# Fitting a nanobody to an arginine-rich face of a cupin

A surface that mixes arginines with tyrosines and alanines poses two chemical problems at once. Its charged groups need partners or access to water, while its rings and methyl groups offer nonpolar surface to cover. This site, on a cupin domain-containing protein from an unclassified Bradyrhizobium, presented such a mixture to a 112-residue nanobody. All structures and effects on binding described here were computed, not measured.

Target sequence: MQQAVRDSSRIYEVERRSYYAARPGFRIAEMQISPTQCVPWHHHNEVQDTFYVISGKIRVTTRDPDEEVCLSVGQTYAVRPGRPHRVTNAGDSSAVFLVLQGLGDYDFVGLS

Starting nanobody: EVQLVESGGGLVQAGGSLRLSCVASGIDIDEDEVAWYRQPPGNERDWVATIVLEFIEYADSVKGRFTVSRDNAKNTLYLQMNSLEPEDTATYYCWDEDRNIWGQGTLVTVSS

Predicted complex (target, then binder):
């Protein structure tokens, strides 16, 4: 059983995270989530999130407008600053994806 | 009770070296994104370096001269500064980005 590792915001848990860039205004993280883990509803004030699936499948659900996009290996999706979204695992095995974040100051604004 | 405390600053001649420490108490920083910033007199804070897990990234102005390391057993982050220049004069701060906690700073003065 893979032990959960907390995300950088300490709000949710993932199986694994690692980084390819981490400097002011720009971040590239690799995330691994189990079928039951998720990135909860949130938005960012300045950064765009861009997702790129490495393995497995993820589901990005948004508001303003309400959309749901399933992504498989090699597919991408971008969420503009301020747009609420949630990321869930769309399969029955671990999903691995990149999150490219920028440009701008990173924050994580959770929703109730 | 939760704090970061920098130490090791002082007066050094150009070309010299200093090693700064950032000791965390009340929290465990080993999985956190932690950064060094510096504030030159009369100027804004400038990013110096970031460490998160095994990943380290440096500002161009210090790359090759400064080295970040972490001792997780001591809950301490280090900044080794070599080949110091007068423009490195600043108050140096460590910052745990995940928790938004800054240290109080340690002054480094590099004389010509």
């Amino acid at each position: 059983m893979q032990q959960a590792v907390r995300d950088s915001s300490r709000i949710y848990e993932v199986e694994r995270r690692s980084y390819y860039a981490a400097r002011p205004g720009f971040r590239i993280a690799e995330m691994q989530i189990s079928p039951t883990q998720c990135v909860p509803w949130h938005h960012h004030n300045e950064v765009q999130d861009t997702f790129y699936v490495i393995s497995g499948k993820i589901r990005v659900t948004t508001r303003d407008p309400d959309e749901e996009v399933c992504l498989s290996v090699g597919q991408t999706y971008a969420v503009r600053p301020g747009r609420p979204h949630r990321v869930t695992n769309a399969g029955d095995s671990s999903a691995v994806f990149l999150v490219l974040q920028g440009l701008g100051d990173y924050d994580f604004v959770g929703l109730s | 009770e939760v704090q970061l405390v920098e130490s090791g600053g002082g007066l050094v001649q150009a070309g010299g070296s200093l090693r700064l420490s950032c000791v965390a108490s009340g929290i465990d920083i080993d999985e956190d994104e932690v950064a060094w910033y510096r504030q030159p007199p009369g100027n804004e804070r400038d990013w110096v370096a970031t460490i998160v897990l095994e990943f380290i990234e440096y500002a161009d102005s210090v790359k090759g001269r400064f080295t970040v390391s972490r001792d997780n057993a001591k809950n301490t982050l280090y900044l080794q500064m070599n080949s110091l220049e007068p423009e490195d004069t600043a108050t140096y701060y460590c910052w745990d980005e995940d928790r938004n906690i800054w240290g109080q700073g340690t002054l480094v003065t590099v004389s010509s």

Numbering ran sequentially along each chain, without an antibody scheme. The site comprised a strand from Arg17 to Arg23, Arg27 on another strand, helical Arg10, and loop residues Arg6, Asp7, Pro24, Asp105 and Tyr106.

At the start, the binder's CDR1 residues Asp32 and Glu33 formed salt bridges with target Arg10 and Arg27. CDR2 lay along the strand, with Thr50 against target Ala22, and framework Trp47 rested on target Arg23 and Pro24. Each round mutated the current lead, initially this starting nanobody.

## Round 1

The pair p.Asp28Glu and p.Leu53Tyr ranked far lower than the start. Binder Asp28 had only grazed target Arg10, while Leu53 had rested against Arg17. The variant had no reliable predicted pose, so neither the longer acid nor the bulkier ring could be singled out.

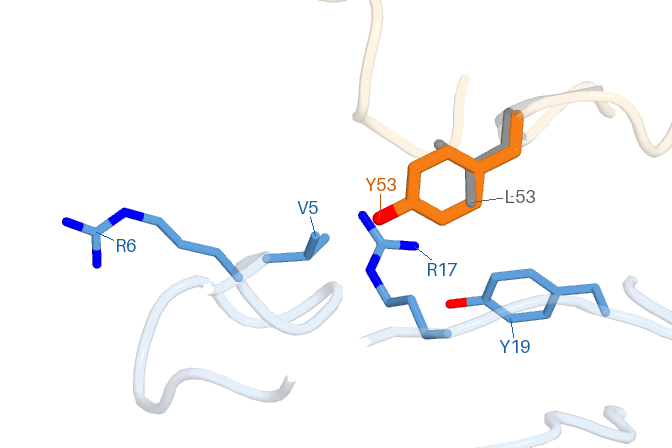
p.Leu53Tyr overlaid on the lead's pose near target Arg17 and Tyr19, with the old side chain gray, the new one orange and target residues blue. Each close-up shows one of several predicted models, with close polar atoms joined by dashes; a bond that most other predictions lack is treated as absent in the text.

## Round 2

With p.Val52Ile, p.Leu53Met and p.Glu57Phe, the design ranked higher and became the current lead. Binder Ile52 kept valine's contact with target Tyr19, and Met53 reached Tyr19 as well as Arg17. Glu57 had made a salt bridge with target Arg23 and a hydrogen bond to the Ala22 backbone; Phe57 gave up both to lie across Tyr19, Tyr20, Ala21 and Ala22.

Binder Phe55 ceded the last three of those residues, kept Tyr19 and picked up Ser18. Broader nonpolar coverage of the strand plausibly outweighed the lost polar bonds, although no mutation was tested alone.

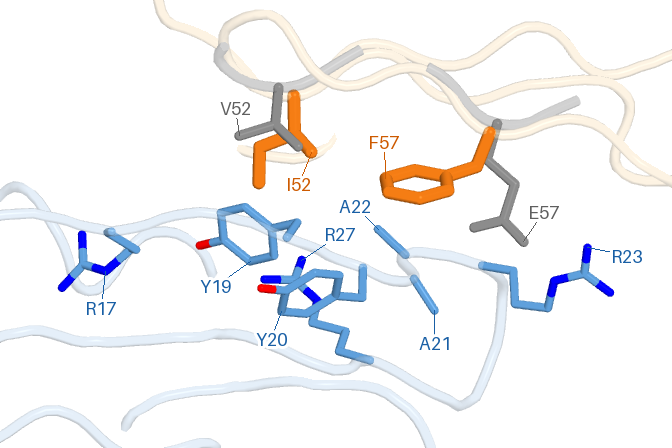
p.Glu57Phe and p.Val52Ile beside target Tyr19 through Arg23.

## Round 3

Combining p.Asp32Thr with p.Met53Val gave a lower rank. Neutral Thr32 lost the salt bridge to target Arg10, and the short, branched Val53 no longer held Arg17 or Tyr19. Either the missing charge or the missing reach could have accounted for the decline.

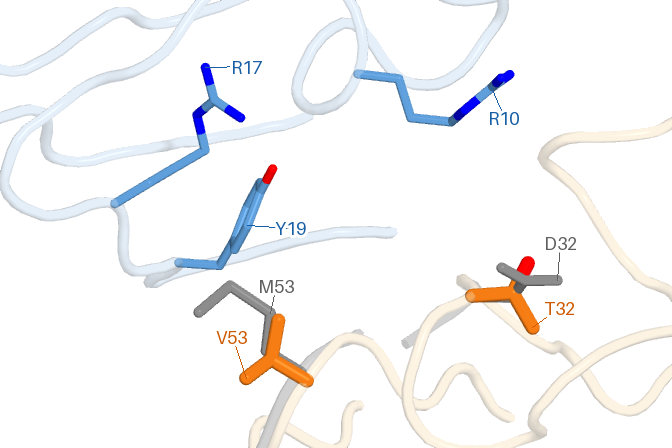
p.Met53Val and p.Asp32Thr with target Arg10, Arg17 and Tyr19.

## Round 4

A variant carrying p.Phe55Val and p.Arg99Asn ranked below the current lead. Where binder Phe55 had covered target Ser18 and Tyr19, valine merely brushed Tyr19. Asn99 removed a positive charge near target Arg10 but made no lasting contact, and binder Glu97 gained contact with Arg6. The lost ring surface seemed the likelier cost.

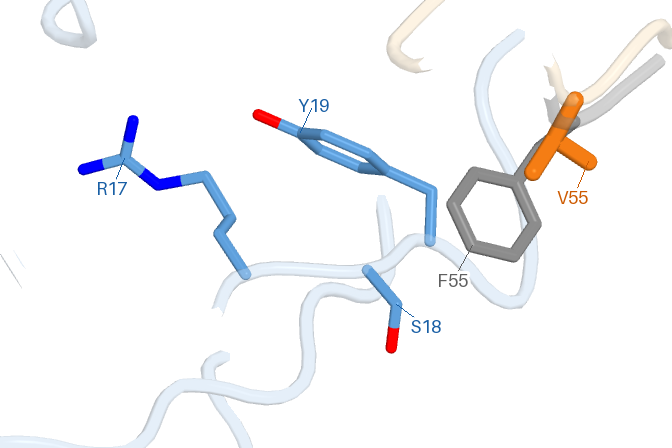
p.Phe55Val beside target Arg17, Ser18 and Tyr19.

## Round 5

The rank fell sharply with p.Phe57His and p.Asp98Phe. Binder Phe57 had spanned target Tyr19 through Ala22, and Asp98 had touched Asp7 despite their shared charge. No dependable pose emerged. Histidine, smaller and more polar, may have covered the strand poorly, though the new CDR3 ring could also have interfered.

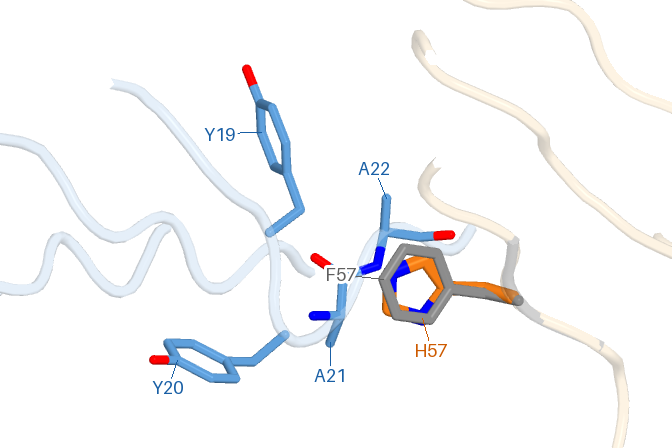
p.Phe57His overlaid on the lead's pose at target Tyr19 through Ala22.

## Round 6

Together, p.Ile52Phe, p.Phe55Ile and p.Glu97Tyr ranked far lower. The first two exchanged ring and branched chain at binder positions that touched target Tyr19; the third removed an acid paired with Arg27. The pose became uncertain, hinting that preserving CDR2's composition was not enough, though the lost acid confounded that reading.

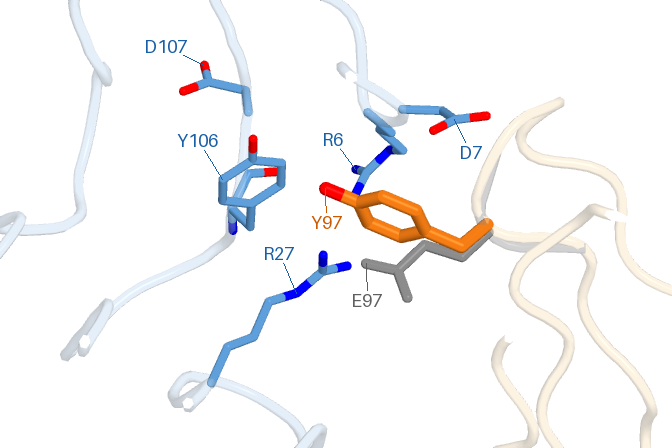
p.Glu97Tyr overlaid on the lead's pose near target Arg6, Arg27 and Tyr106.

## Round 7

The set p.Asp32Ser, p.Glu33Gln and p.Phe57Leu also placed far below the current lead. It neutralized the CDR1 partners of target Arg10 and Arg27 and removed the ring over Tyr19 through Ala22. Serine and glutamine can form hydrogen bonds but not salt bridges. Without a trustworthy pose, these losses could not be separated.

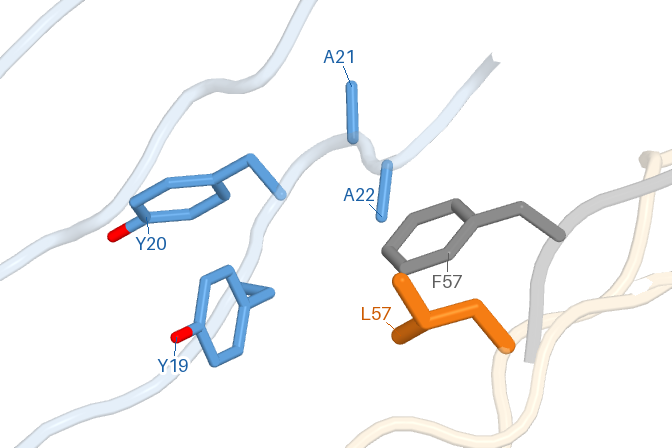
p.Phe57Leu beside target Tyr19 through Ala22.

## Round 8

Introducing p.Phe55Tyr, p.Phe57Tyr and p.Glu97Arg lowered the rank steeply. The binder rings that had covered target Ser18 through Ala22 each gained a hydroxyl, which is costly to bury without a partner, and the charge facing Arg27 was reversed. No convincing complex was predicted, leaving the cause open.

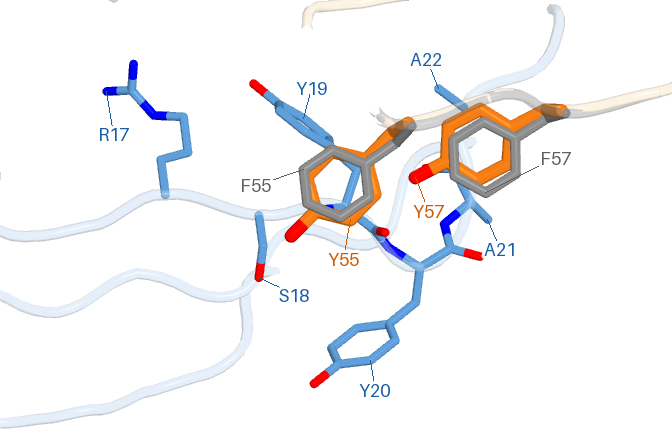
p.Phe57Tyr and p.Phe55Tyr overlaid on the lead's pose along target Arg17 through Ala22.

## Round 9

The mutations p.Phe55Pro and p.Asn100Ser ranked much lower. Binder Asn100 had scarcely reached target Arg6, whereas Phe55 had lain against Ser18 and Tyr19. Proline removes the aromatic surface and constrains the backbone, making it the more plausible reason that no reliable pose was found.

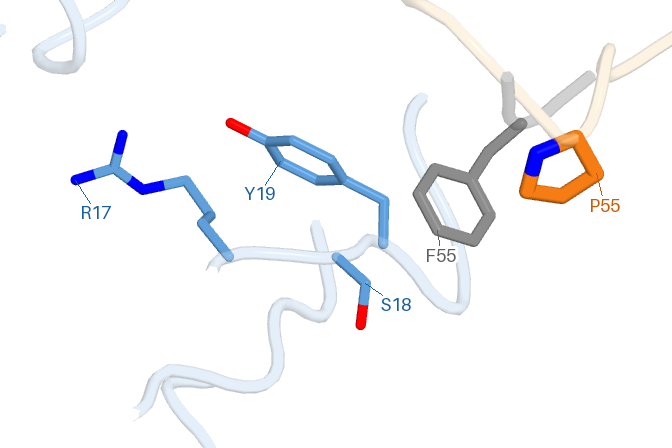
p.Phe55Pro near target Arg17, Ser18 and Tyr19.

## Round 10

The mutations p.Glu97Lys and p.Asn100Asp ranked higher and were carried forward. Binder Lys97 lay against target Arg6, but traded the salt bridge with Arg27 for a nearby like charge. Asp100, like the asparagine before it, only skimmed Arg6. An acid there might have offered some electrostatic attraction, but the contacts did not clearly explain the gain.

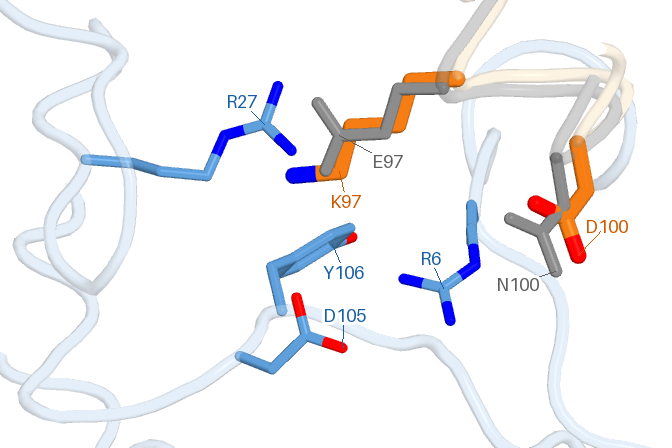
p.Glu97Lys and p.Asn100Asp with target Arg6, Arg27, Asp105 and Tyr106.

## Round 11

A far lower rank followed p.Phe57Val, p.Ala59Asp and p.Asp98Arg. Binder Ala59 had been at the fringe of target Arg23, and Asp98 beside Asp7, so both new charges looked complementary. Yet no credible pose resulted, perhaps because valine could not replace the ring across Tyr19 through Ala22.

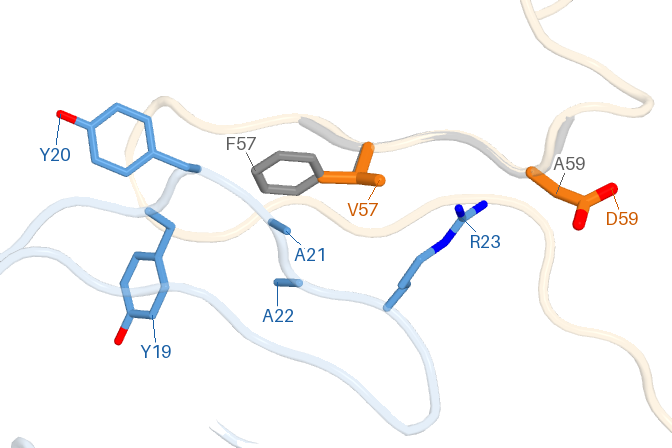
p.Phe57Val and p.Ala59Asp overlaid on the lead's pose near target Tyr19 through Arg23.

## Round 12

Pairing p.Phe57Val with p.Arg99Gln likewise ranked far lower. Glutamine removed the binder charge near target Arg10, but the pose again remained unresolved. Two steep declines now shared Val57 with different companions, strengthening the inference that the strand needed the broad phenylalanine ring.

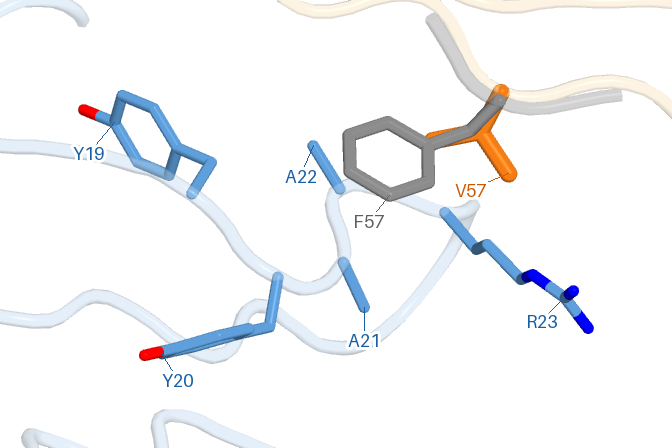
p.Phe57Val beside target Tyr19 through Arg23.

## Round 13

The trio p.Glu33Ala, p.Met53Arg and p.Phe55Asn dropped far down the ranking. It deleted a binder acid paired with target Arg27, put a positive charge where methionine had touched Arg17, and replaced the ring on Ser18 and Tyr19 with a small amide. Any of these could have left the complex without a well-defined pose.

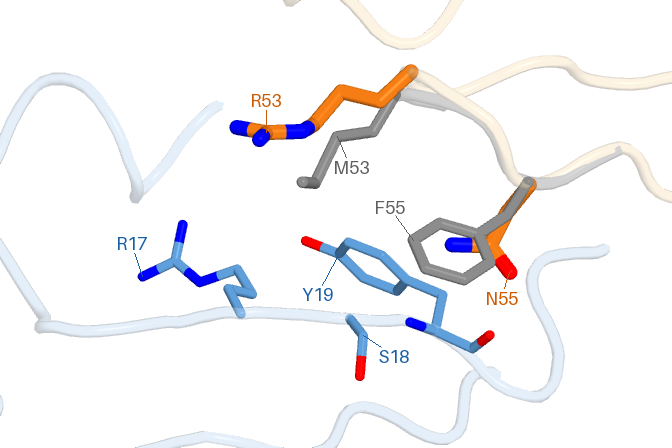
p.Phe55Asn and p.Met53Arg overlaid on the lead's pose at target Arg17 through Tyr19.

## Round 14

With p.Val34Met and p.Lys97Arg, the design ranked higher and became the current lead. Neither residue at binder position 34 made a steady target contact. Whereas Lys97 had rested on target Arg6, Arg97 formed a salt bridge with Asp105, hydrogen-bonded to the backbones of Arg6 and Tyr106, and lay against Tyr106. Binder Asp100 now settled against Arg6 in a salt bridge.

Arginine's flat guanidinium can donate hydrogen bonds in several directions, which probably offset the nearby positive charges of target Arg6 and Arg27. An indirect contribution from Met34 remained possible. Arg97 had also appeared in round 8, suggesting that the tyrosines or the different background caused that decline.

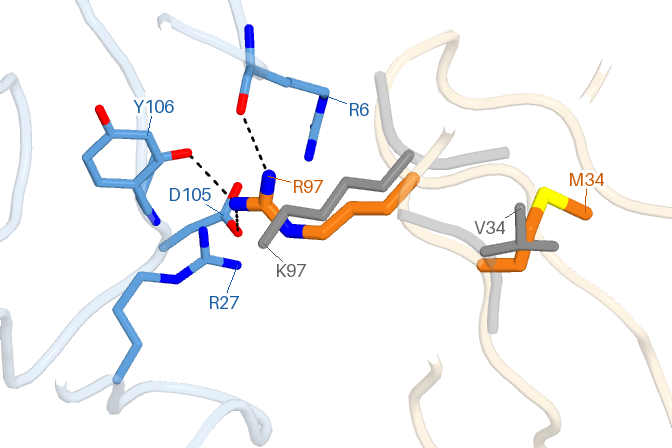
p.Lys97Arg and p.Val34Met with target Arg6, Arg27, Asp105 and Tyr106.

## Round 15

The combination of p.Ile52Trp and p.Phe55Met ranked far lower. Both binder positions had contacted target Tyr19, and no secure pose was predicted afterward. Tryptophan may have crowded the space that isoleucine filled, while flexible methionine lacked phenylalanine's flat face.

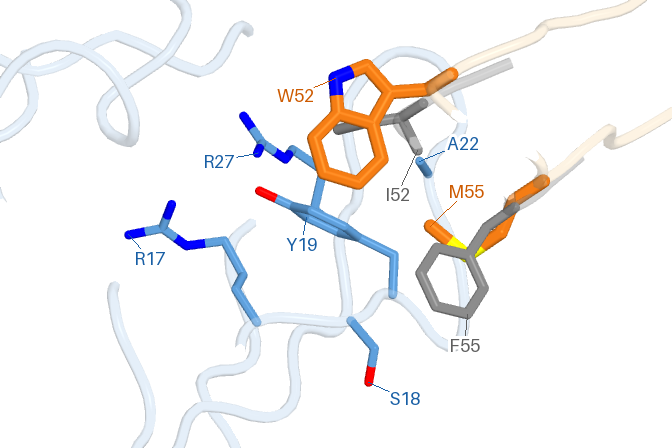
p.Phe55Met and p.Ile52Trp near target Arg17, Ser18 and Tyr19.

## Round 16

Making p.Phe55Leu and p.Asp100Leu left the design far below the current lead. One leucine replaced the binder ring on target Ser18 and Tyr19, and the other removed the acid paired with Arg6. The pose was again uncertain, suggesting that hydrophobicity alone could not substitute for shape at one position, charge at the other, or both.

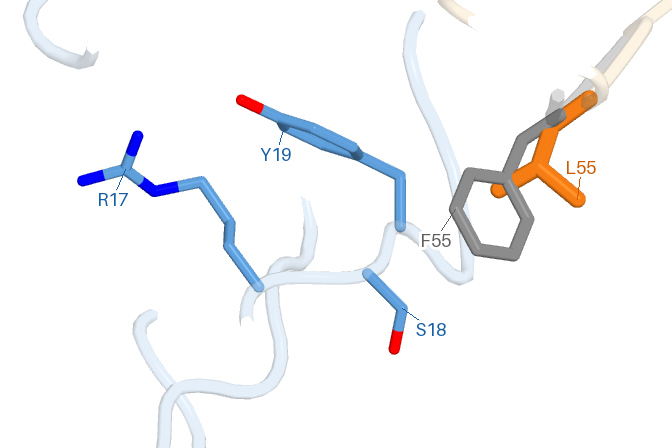
p.Phe55Leu beside target Arg17, Ser18 and Tyr19.

## Round 17

The variant with p.Phe55Tyr, p.Phe57Arg and p.Arg99Ile ranked much lower. It added a hydroxyl and a charge to the binder surface covering target Ser18 through Ala22, and removed the like charge near Arg10. With no reliable pose, the extra polarity over the strand was a plausible but unproven cause.

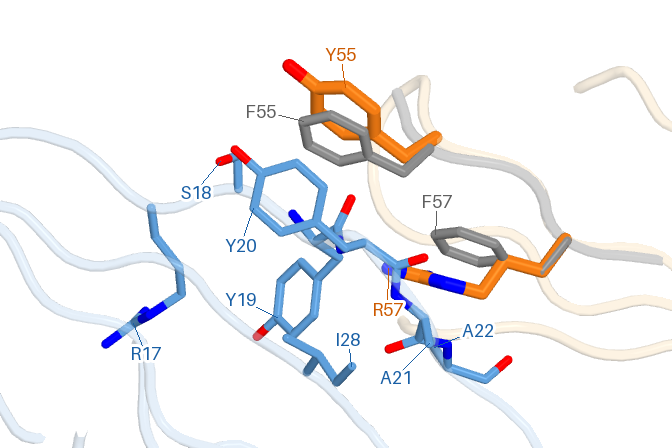
p.Phe57Arg and p.Phe55Tyr overlaid on the lead's pose along target Arg17 through Ala22.

## The resulting design

The round 14 design was the best overall, ranking far higher than the start with a confidently predicted interface. It carried p.Val34Met, p.Val52Ile, p.Leu53Met, p.Glu57Phe, p.Glu97Arg and p.Asn100Asp.

Final nanobody: EVQLVESGGGLVQAGGSLRLSCVASGIDIDEDEMAWYRQPPGNERDWVATIIMEFIFYADSVKGRFTVSRDNAKNTLYLQMNSLEPEDTATYYCWDRDRDIWGQGTLVTVSS

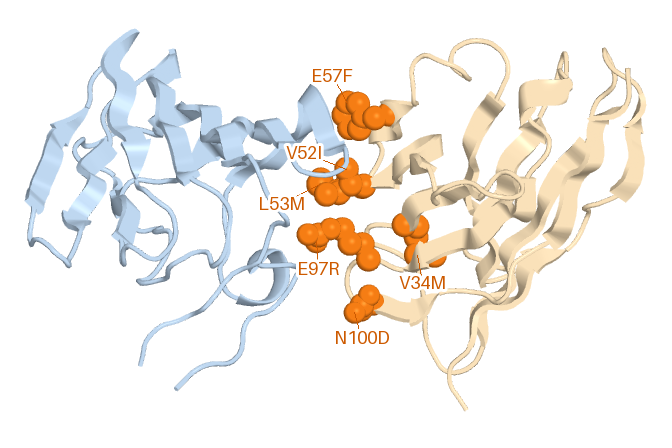
The whole final complex, with the target pale blue, the binder pale orange and side chains differing from the start as orange spheres.

## What the predictions favored

The predictions favored a nonpolar CDR2 surface centered on target Tyr19: a branched aliphatic chain at binder position 52, a long flexible one at 53, and phenylalanines at 55 and 57. Binder Trp47 and Thr50, never varied, covered Ala22 through Pro24.

Around this patch, the preferred design placed acids at binder positions 32, 33 and 100, facing target Arg10, Arg27 and Arg6. Arginine at 97 joined target Asp105 to nearby backbone contacts.

Changes to avoid included replacing either phenylalanine, even with tyrosine, putting a large ring at 52, shortening Met53 and neutralizing those acids. Because mutations always came in groups, these were trends rather than isolated effects. Removing the like charges at binder positions 98 and 99 never rescued a variant that had also lost a phenylalanine, so the predictions favored keeping the strand covered first.